The target is a galectin from Mizuhopecten yessoensis.

Target sequence: MPIPGDMTAGRIVTISGTPRTGCKRFTINLECVKTAIKDIAFHIDVRMQRLGHSHQVIRNSCIRGRWGDEEKHVPYFPFQANASFDITILSEHDMFKVAVNNQHFTEFYHRMLKLDRINVINISGDVQLTKISFQ

Starting nanobody, numbered sequentially along the chain: QVQLQESGGGLVQAGGSLRLSCAASGTSLRDYIPGWYRQAPGKEREFVATINAEGDTLYADSVKGRFTISRDNAKNTVYLQMNSLKPEDTAVYYCAVRPPSSSRLRYWGQGTQVTVSS

This is the structural model for those sequences.
């Protein structure tokens, strides 16, 4: 899905949805998509509970086919199957700030510095989307 | 051990210019994304500028058009050219670096004071 006006500083994307019953995983990618070349500037990988593992929200990037360092620390886990959520991603000059349900969640310093190339949002996994909005 | 040393701060009249330097030792700045940050008395630290190995730059809105970040790989040094300085630019300026694959700032310098008088 195209991002109108790209992810330059001051831009906001809000994603509203609900993880379905039995959801194990969903992902949100902010991508740089040109003709045949795709980079993932900001990857958010929400992993619901697994046997032997707690819930995780893993952040990363994939630039020129190379994944960066995973960032796993979260202050809390805000997602629950069958409970609606609002994820807000604010692009600031040096980072993305992420809020969930209007509460600050995490920060991600830009690894892709050409913010005007971040032009696609891609959401995958076992989630029902109700709204994607851009400001 | 990586060490960052800022220099070039001082007292300058409004409208003047200063050039800050951040010299790195213990590593090559090619392996890092350096940036400049500043903190005025009683305020939180704020982002000023950053530059990657490809020469891409980002600036805070408050400095865009007046400040220029650059790097000299031969001297292992990052610069901040500050033009058209305003009293609001008064702060301690810090150099910090992070690996390009990480969003966590790894090393910080000790800071250099910039004071802009009217």
């Amino acid at each position: 899905m195209p991002i109108p006006g790209d992810m330059t500083a001051g831009r906001i994307v809000t994603i509203s949805g609900t993880p379905r019953t039995g959801c194990k995983r969903f992902t949100i990618n902010l991508e740089c998509v040109k003709t045949a070349i795709k980079d993932i500037a900001f990857h958010i990988d929400v992993r619901m509970q697994r046997l032997g593992h707690s819930h995780q929200v893993i952040r990363n990037s994939c630039i020129r086919g190379r994944w960066g360092d995973e960032e796993k620390h979260v202050p809390y886990f805000p997602f629950q199957a069958n409970a609606s959520f609002d994820i807000t991603i604010l692009s600031e000059h040096d980072m993305f700030k992420v809020a969930v349900n209007n509460q600050h969640f995490t920060e991600f310093y830009h690894r892709m510095l050409k913010l005007d190339r971040i032009n696609v949002i891609n959401i995958s996994g076992d989630v029902q989307l109700t709204k994607i909005s851009f400001q | 051990q990586v060490q960052l040393q800022e220099s070039g701060g001082g007292l300058v009249q409004a409208g003047g210019s200063l050039r800050l330097s951040c010299a790195a030792s213990g590593t090559s700045l090619r392996d890092y994304i350096p940036g400049w940050y500043r903190q005025a008395p009683g305020k939180e630290r704020e982002f000023v500028a950053t530059i990657n190995a490809e020469g891409d730059t980002l600036y805070a809105d408050s400095v865009k058009g007046r400040f220029t970040i650059s790097r000299d790989n031969a001297k292992n040094t990052v610069y901040l050219q500050m033009n058209s300085l305003k009293p609001e630019d008064t702060a301690v300026y810090y150099c910090a670096v992070r690996p390009p694959s990480s969003s966590r700032l790894r090393y910080w310098g000790q800071g250099t004071q910039v004071t802009v008088s009217s």

All structures and effects described here come from a structural model, so they are predictions that no experiment has verified.

## Mutant 1: R104K

Q: Binder R104 lies in CDR3. The model cannot place the starting nanobody on the target with confidence, so this residue has no known partner. Could R104K boost the binder's affinity?

A: No, predicted binding stays about level. The mutant also lacks a reliable pose, and exchanging one long, positive side chain for another may be too mild a change to produce one. The starting design remains the current lead.

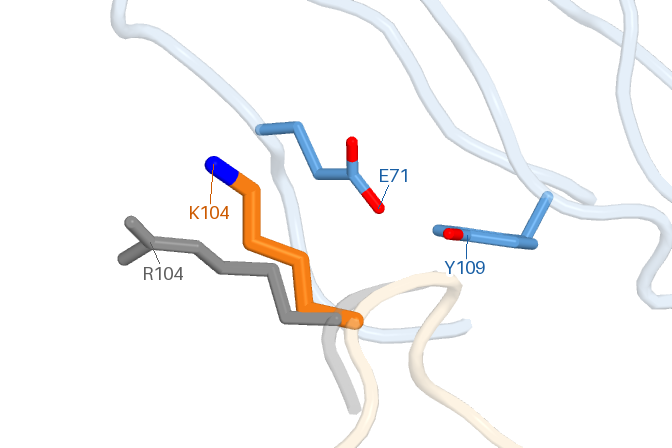
R104K near target E71 and Y109, with the old side chain in gray, the new one in orange and target residues in blue. Here and below, any dashes link polar atoms that lie close in one sampled model; the description keeps to bonds found in a majority of the models.

## Mutant 2: N52F and S102Y

Q: Binder N52 in CDR2 and S102 in CDR3 are small polar residues, neither with established contacts. Gain, loss or no change from making both aromatic with N52F and S102Y?

A: A predicted loss. The binder's placement is still uncertain, so no contacts explain the result, and neither substitution can be blamed individually. Both are dropped.

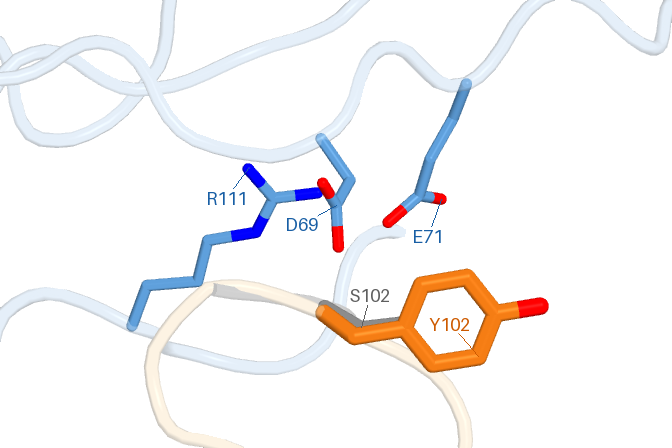
S102Y, shown with target D69, E71 and R111.

## Mutant 3: R106F

Q: Binder R106, late in CDR3, has no partner that can be assigned either. True or false: R106F, which replaces a flexible charged chain with a nonpolar ring, makes the nanobody a weaker binder.

A: False, it is predicted to become a far stronger one. The complex now takes a well-defined pose, with F106 resting against Y109 on a target strand. Aromatic rings pack well together, and this pairing may give CDR3 an anchor. The mutant becomes the current lead.

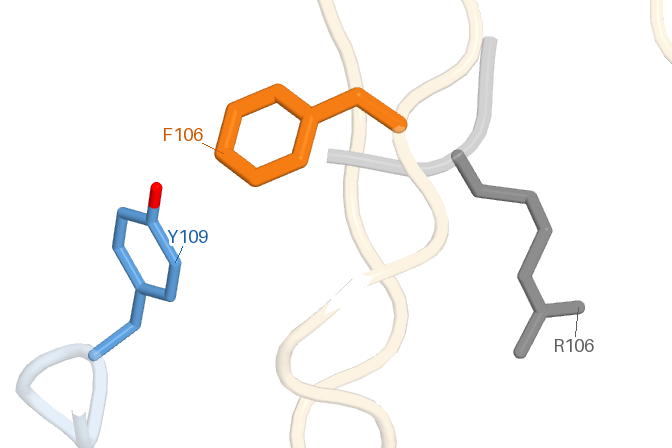
R106F beside target Y109, with the earlier binder overlaid on the mutant's pose.

## Mutant 4: L58I

Q: Binder L58 in CDR2 lies against target H110 and L113, both in loops, and L115, in a helix. Would L58I help or hurt the interaction?

A: It helps, according to the model. I58 keeps L113 and L115 but touches target H93 instead of H110. Elsewhere, binder T50 meets L113 while binder D56 leaves it, and binder S101 gains contact with target G68 and a backbone-to-backbone hydrogen bond with target D69.

Isoleucine is as hydrophobic as leucine but branches closer to the backbone. That shape may fit this patch better and let both binder loops settle. L58I joins R106F in the current lead.

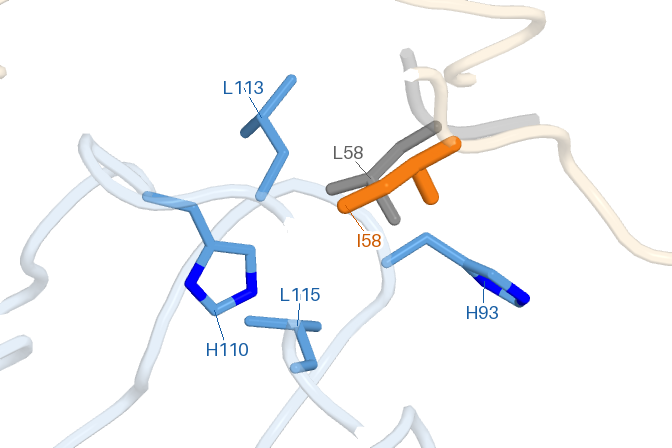
L58I among target H93, H110, L113 and L115.

## Mutant 5: R104Y

Q: In the current lead, binder R104 sits close to target R59, another positive charge. Choose one label for R104Y: beneficial, detrimental or neutral.

A: Detrimental to predicted binding. Y104 only grazes target R59 and H73. Binder T50 also loses target L113, and binder S101 loses target G68. Removing a repulsion sounds attractive, but the ring seems to offer little in return and may unsettle the pose. R104 stays.

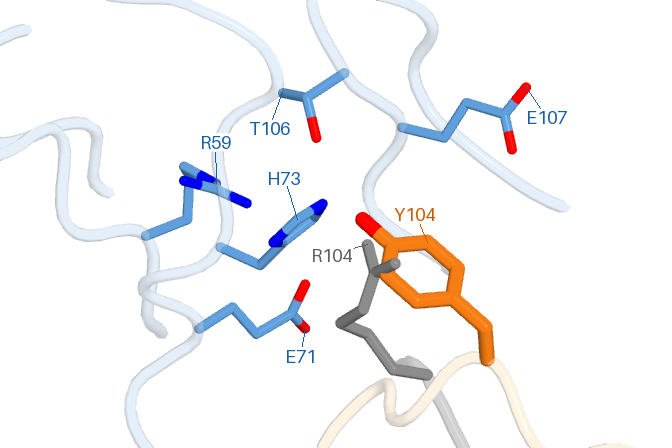
R104Y, shown with target R59, E71, H73, T106 and E107.

## Mutant 6: T50H and Y59V

Q: In CDR2, binder T50 rests against target L113, while binder Y59 makes only glancing contact with target H93. Could T50H and Y59V together strengthen binding?

A: No, they likely reduce it. H50 keeps L113 and adds target D94, and V59 still just brushes H93. Over in CDR3, binder S101 loses a hydrogen bond to target D69. The larger histidine or the smaller valine might shift the binder slightly, but this mutant cannot tell us which. Neither is kept.

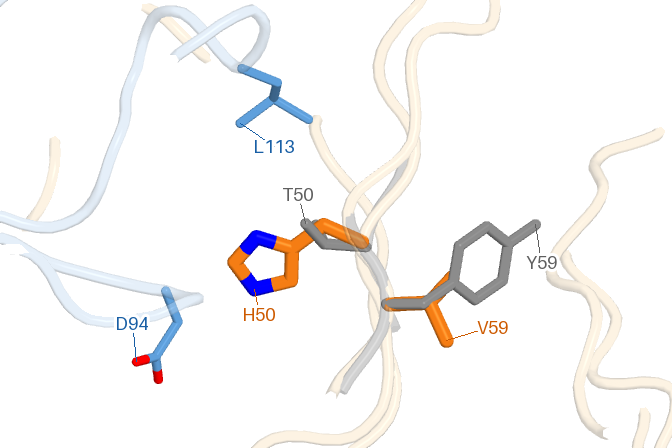
T50H and Y59V, shown with target D94 and L113.

## Mutant 7: N52A and S101I

Q: Binder N52 touches target L113. Binder S101 lies against target G68 and D69, hydrogen-bonds to D69 through both side chain and backbone, and makes another backbone bond to target R111. Gain, loss or no change from N52A with S101I?

A: The model predicts a loss. A52 hardly reaches L113. I101 keeps both backbone bonds and still touches D69, but loses G68 and has no hydroxyl for the side-chain bond. Binder T50 and I58 also part from target L113 and L115 respectively, and the salt bridge from binder E54 to target R64 disappears.

Alanine may be too short, or isoleucine too bulky and oily beside an acidic residue. The two effects cannot be separated, and the current lead is unchanged.

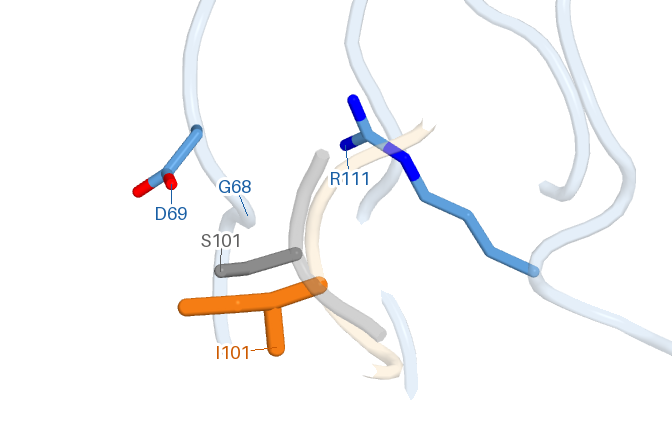
S101I beside target G68, D69 and R111.

## Mutant 8: S101T and L105K

Q: Binder S101 has the same contacts with target G68, D69 and R111, whereas binder L105, also in CDR3, has no lasting contact with the target. True or false: S101T with L105K weakens binding.

A: False, the computed binding grows stronger. T101 keeps the G68 contact and the backbone bonds to D69 and R111, though it gives up the packing and side-chain bond with D69. K105 finds no consistent partner, and the bridge from binder E54 to target R64 is lost.

These contacts do not explain the gain. Threonine's branch might steady the loop, or lysine might suit a position off the interface better than leucine does. Both substitutions enter the current lead.

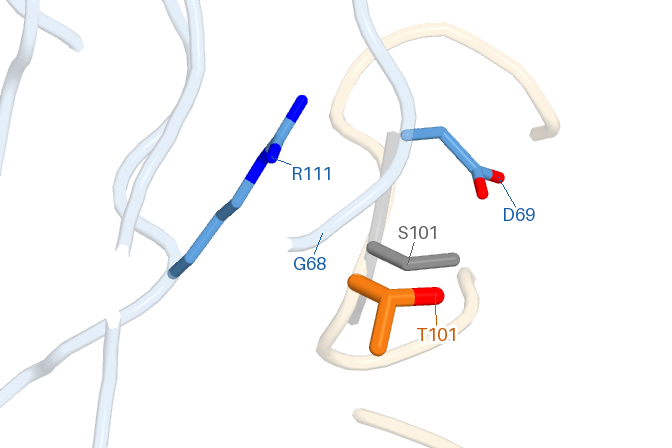
S101T beside target G68, D69 and R111.

## Mutant 9: I58L

Q: Binder I58 is nestled against target H93, L113 and L115. With T101 and K105 now present, would a return to leucine, I58L, help or hurt?

A: It is predicted to hurt badly. L58 again touches target H110 instead of H93, while keeping L113 and L115. Binder D61 loses its hydrogen bond to H93, and binder T101 loses its backbone bond to target D69. The bridge from binder E54 to target R64 returns and binder P100 gains a backbone bond to target R111, but these apparently do not compensate.

Isoleucine is now favored in two backgrounds, which suggests that side-chain shape here helps position the whole binder. I58 is retained.

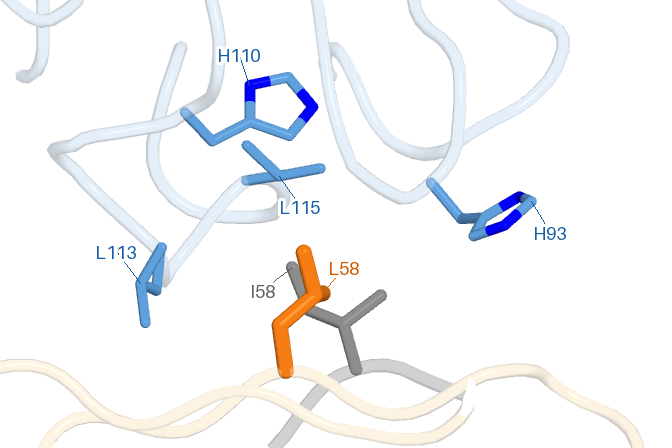
I58L among target H93, H110, L113 and L115.

## Mutant 10: T101S

Q: Binder T101 touches target G68 and makes backbone hydrogen bonds with target D69 and R111. Choose one label for T101S, with K105 left in place: beneficial, detrimental or neutral.

A: Detrimental, by the model's estimate. S101 keeps the backbone bonds and regains the side-chain bond to D69, but no longer touches G68. This isolates position 101 and shows that threonine contributes in this background. Its extra methyl group may improve the fit or restrain the loop enough to outweigh a hydrogen bond. T101 stays.

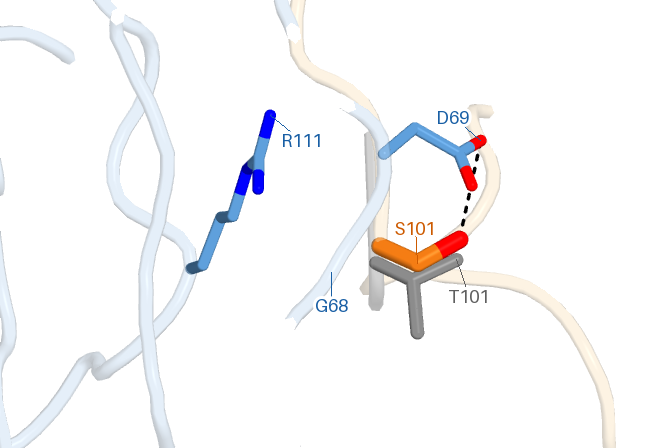
T101S beside target G68, D69 and R111.

## Mutant 11: S103G

Q: Binder S103 in CDR3 hydrogen-bonds to target E71 through both backbone and side chain, and lies against target Y109. Could S103G raise the affinity?

A: No, it likely lowers it. G103 makes only faint contact with target E71, Y109 and R111. A serine hydroxyl is a good partner for a glutamate carboxylate, and glycine probably both removes that pairing and loosens the loop. The current lead keeps S103.

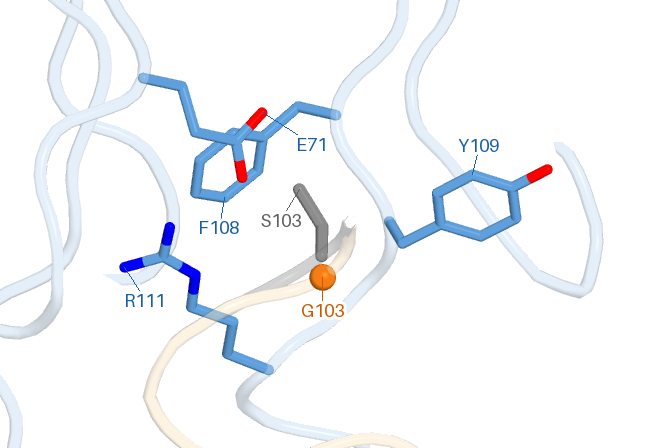
S103G, shown with target E71, F108, Y109 and R111.

## Mutant 12: R104Y

Q: Binder R104 is still near target R59. In the current lead it also forms a salt bridge with target E71 and hydrogen-bonds to target T106 and the backbone of target E107. Gain, loss or no change from R104Y in this setting?

A: A large predicted loss. Y104 holds no stable contact with the target. Arginine's long reach, positive charge and several hydrogen-bond donors let it serve all these partners at once, which apparently outweighs the nearby like charge. The substitution is discarded.

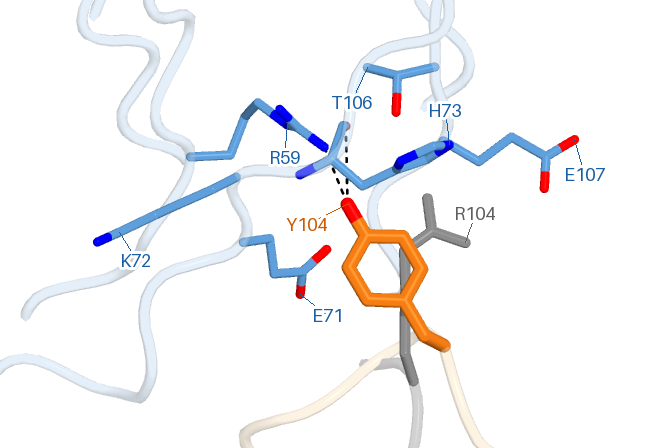
R104Y, shown with target R59, E71, K72, H73, T106 and E107.

## Mutant 13: S103G and R104Y

Q: Binder S103 and R104 both engage target E71. S103 also touches target Y109, and R104 bonds to target T106 and E107 while lying near target R59. True or false: combining S103G and R104Y makes a weaker binder.

A: True, it is expected to be weaker, though the drop is smaller than with R104Y alone. G103 keeps a backbone bond to E71, and Y104 now leans against that residue. Glycine's flexibility may help the ring find a resting place, but the salt bridge and side-chain hydrogen bonds are gone. Neither substitution is carried forward.

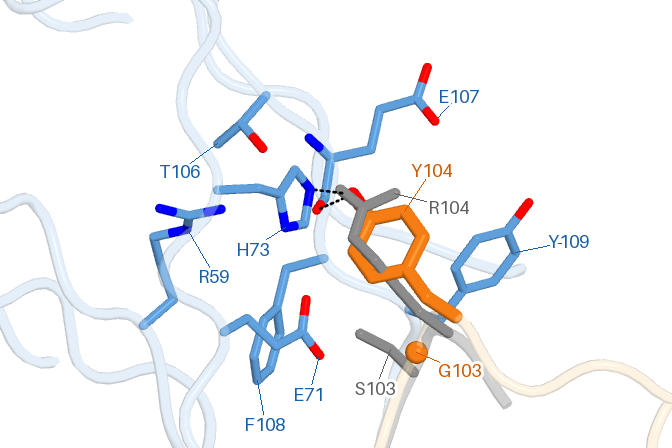
S103G and R104Y, shown with target R59, E71, H73, T106, E107, F108 and Y109.

## Mutant 14: Y59Q

Q: Binder Y59 in CDR2 hydrogen-bonds to target H93 through its backbone. Would Y59Q help or hurt the interaction?

A: It hurts greatly in the prediction. Q59 loses that bond and only skims H93. The mutant gains contacts from binder E54 to target R64, binder P100 to target R111 and binder T101 to target D69, to no net benefit.

Glutamine could make the same backbone bond, so the effect is probably indirect. The tyrosine ring may support the local shape of the binder, which would also fit the decline of the mutant containing Y59V. Y59 stays.

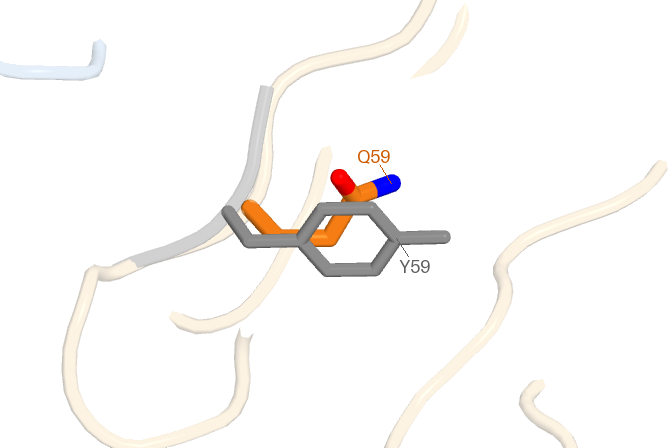
Y59Q, with no target residue close enough to be drawn.

## Mutant 15: I58Y

Q: Binder I58 sits against target H93, L113 and L115. Choose one label for I58Y, which puts a large aromatic side chain there: beneficial, detrimental or neutral.

A: Strongly detrimental to modelled binding. The mutant no longer has a dependable pose, so no new contacts can be assigned. A site that distinguishes isoleucine from leucine plausibly cannot accommodate a rigid ring with a polar tip. The current lead keeps I58.

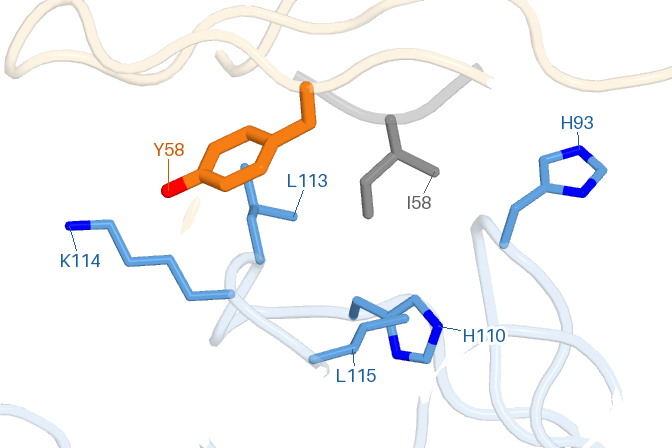
I58Y, shown with target H93, H110, L113, K114 and L115.

## What this target wants

The best design overall is mutant 8, which carries L58I, S101T, L105K and R106F. Its interface is modelled with confidence, and its predicted binding is far stronger than that of the starting design.

Final sequence: QVQLQESGGGLVQAGGSLRLSCAASGTSLRDYIPGWYRQAPGKEREFVATINAEGDTIYADSVKGRFTISRDNAKNTVYLQMNSLKPEDTAVYYCAVRPPTSSRKFYWGQGTQVTVSS

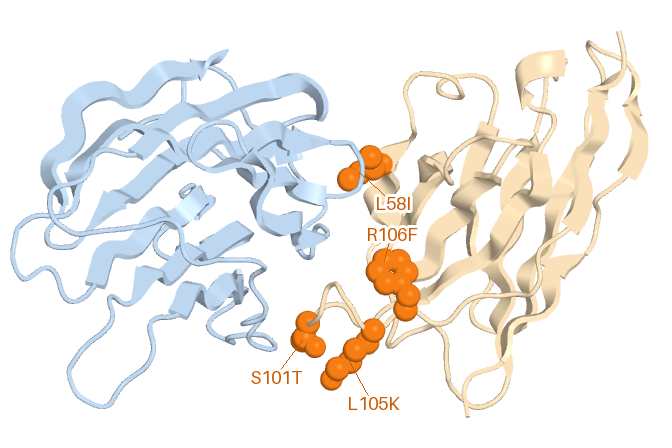
The whole final complex, with the target in pale blue, the binder in pale orange and the side chains that differ from the start as orange spheres.

The predictions favor a binder that holds two neighboring patches. At the first, CDR3 needs an aromatic ring at 106 against target Y109, with binder R98 also touching Y109 and bonding to the backbone of target H110. Threonine is preferred at 101, where the backbone bonds to target D69 and R111. Serine at 103 and arginine at 104 supply a hydroxyl and a positive charge for target E71. K105 comes along, but its own contribution is unresolved.

At the second patch, the predictions favor a compact, beta-branched hydrophobic residue at 58, with isoleucine fitting against target H93, L113 and L115. Binder T50 and N52 flank L113, and binder D56 forms a salt bridge with target K114. Binder Y59, best kept as tyrosine, joins the framework residues F47 and D61 around H93.

The model disfavors leucine or tyrosine at 58, glutamine at 59, a return to serine at 101, glycine at 103 and tyrosine at 104. Above all, it argues against judging a residue by a single contact: binder R104 is worth keeping beside a like charge, and serine at 101 fares worse than threonine despite an extra hydrogen bond.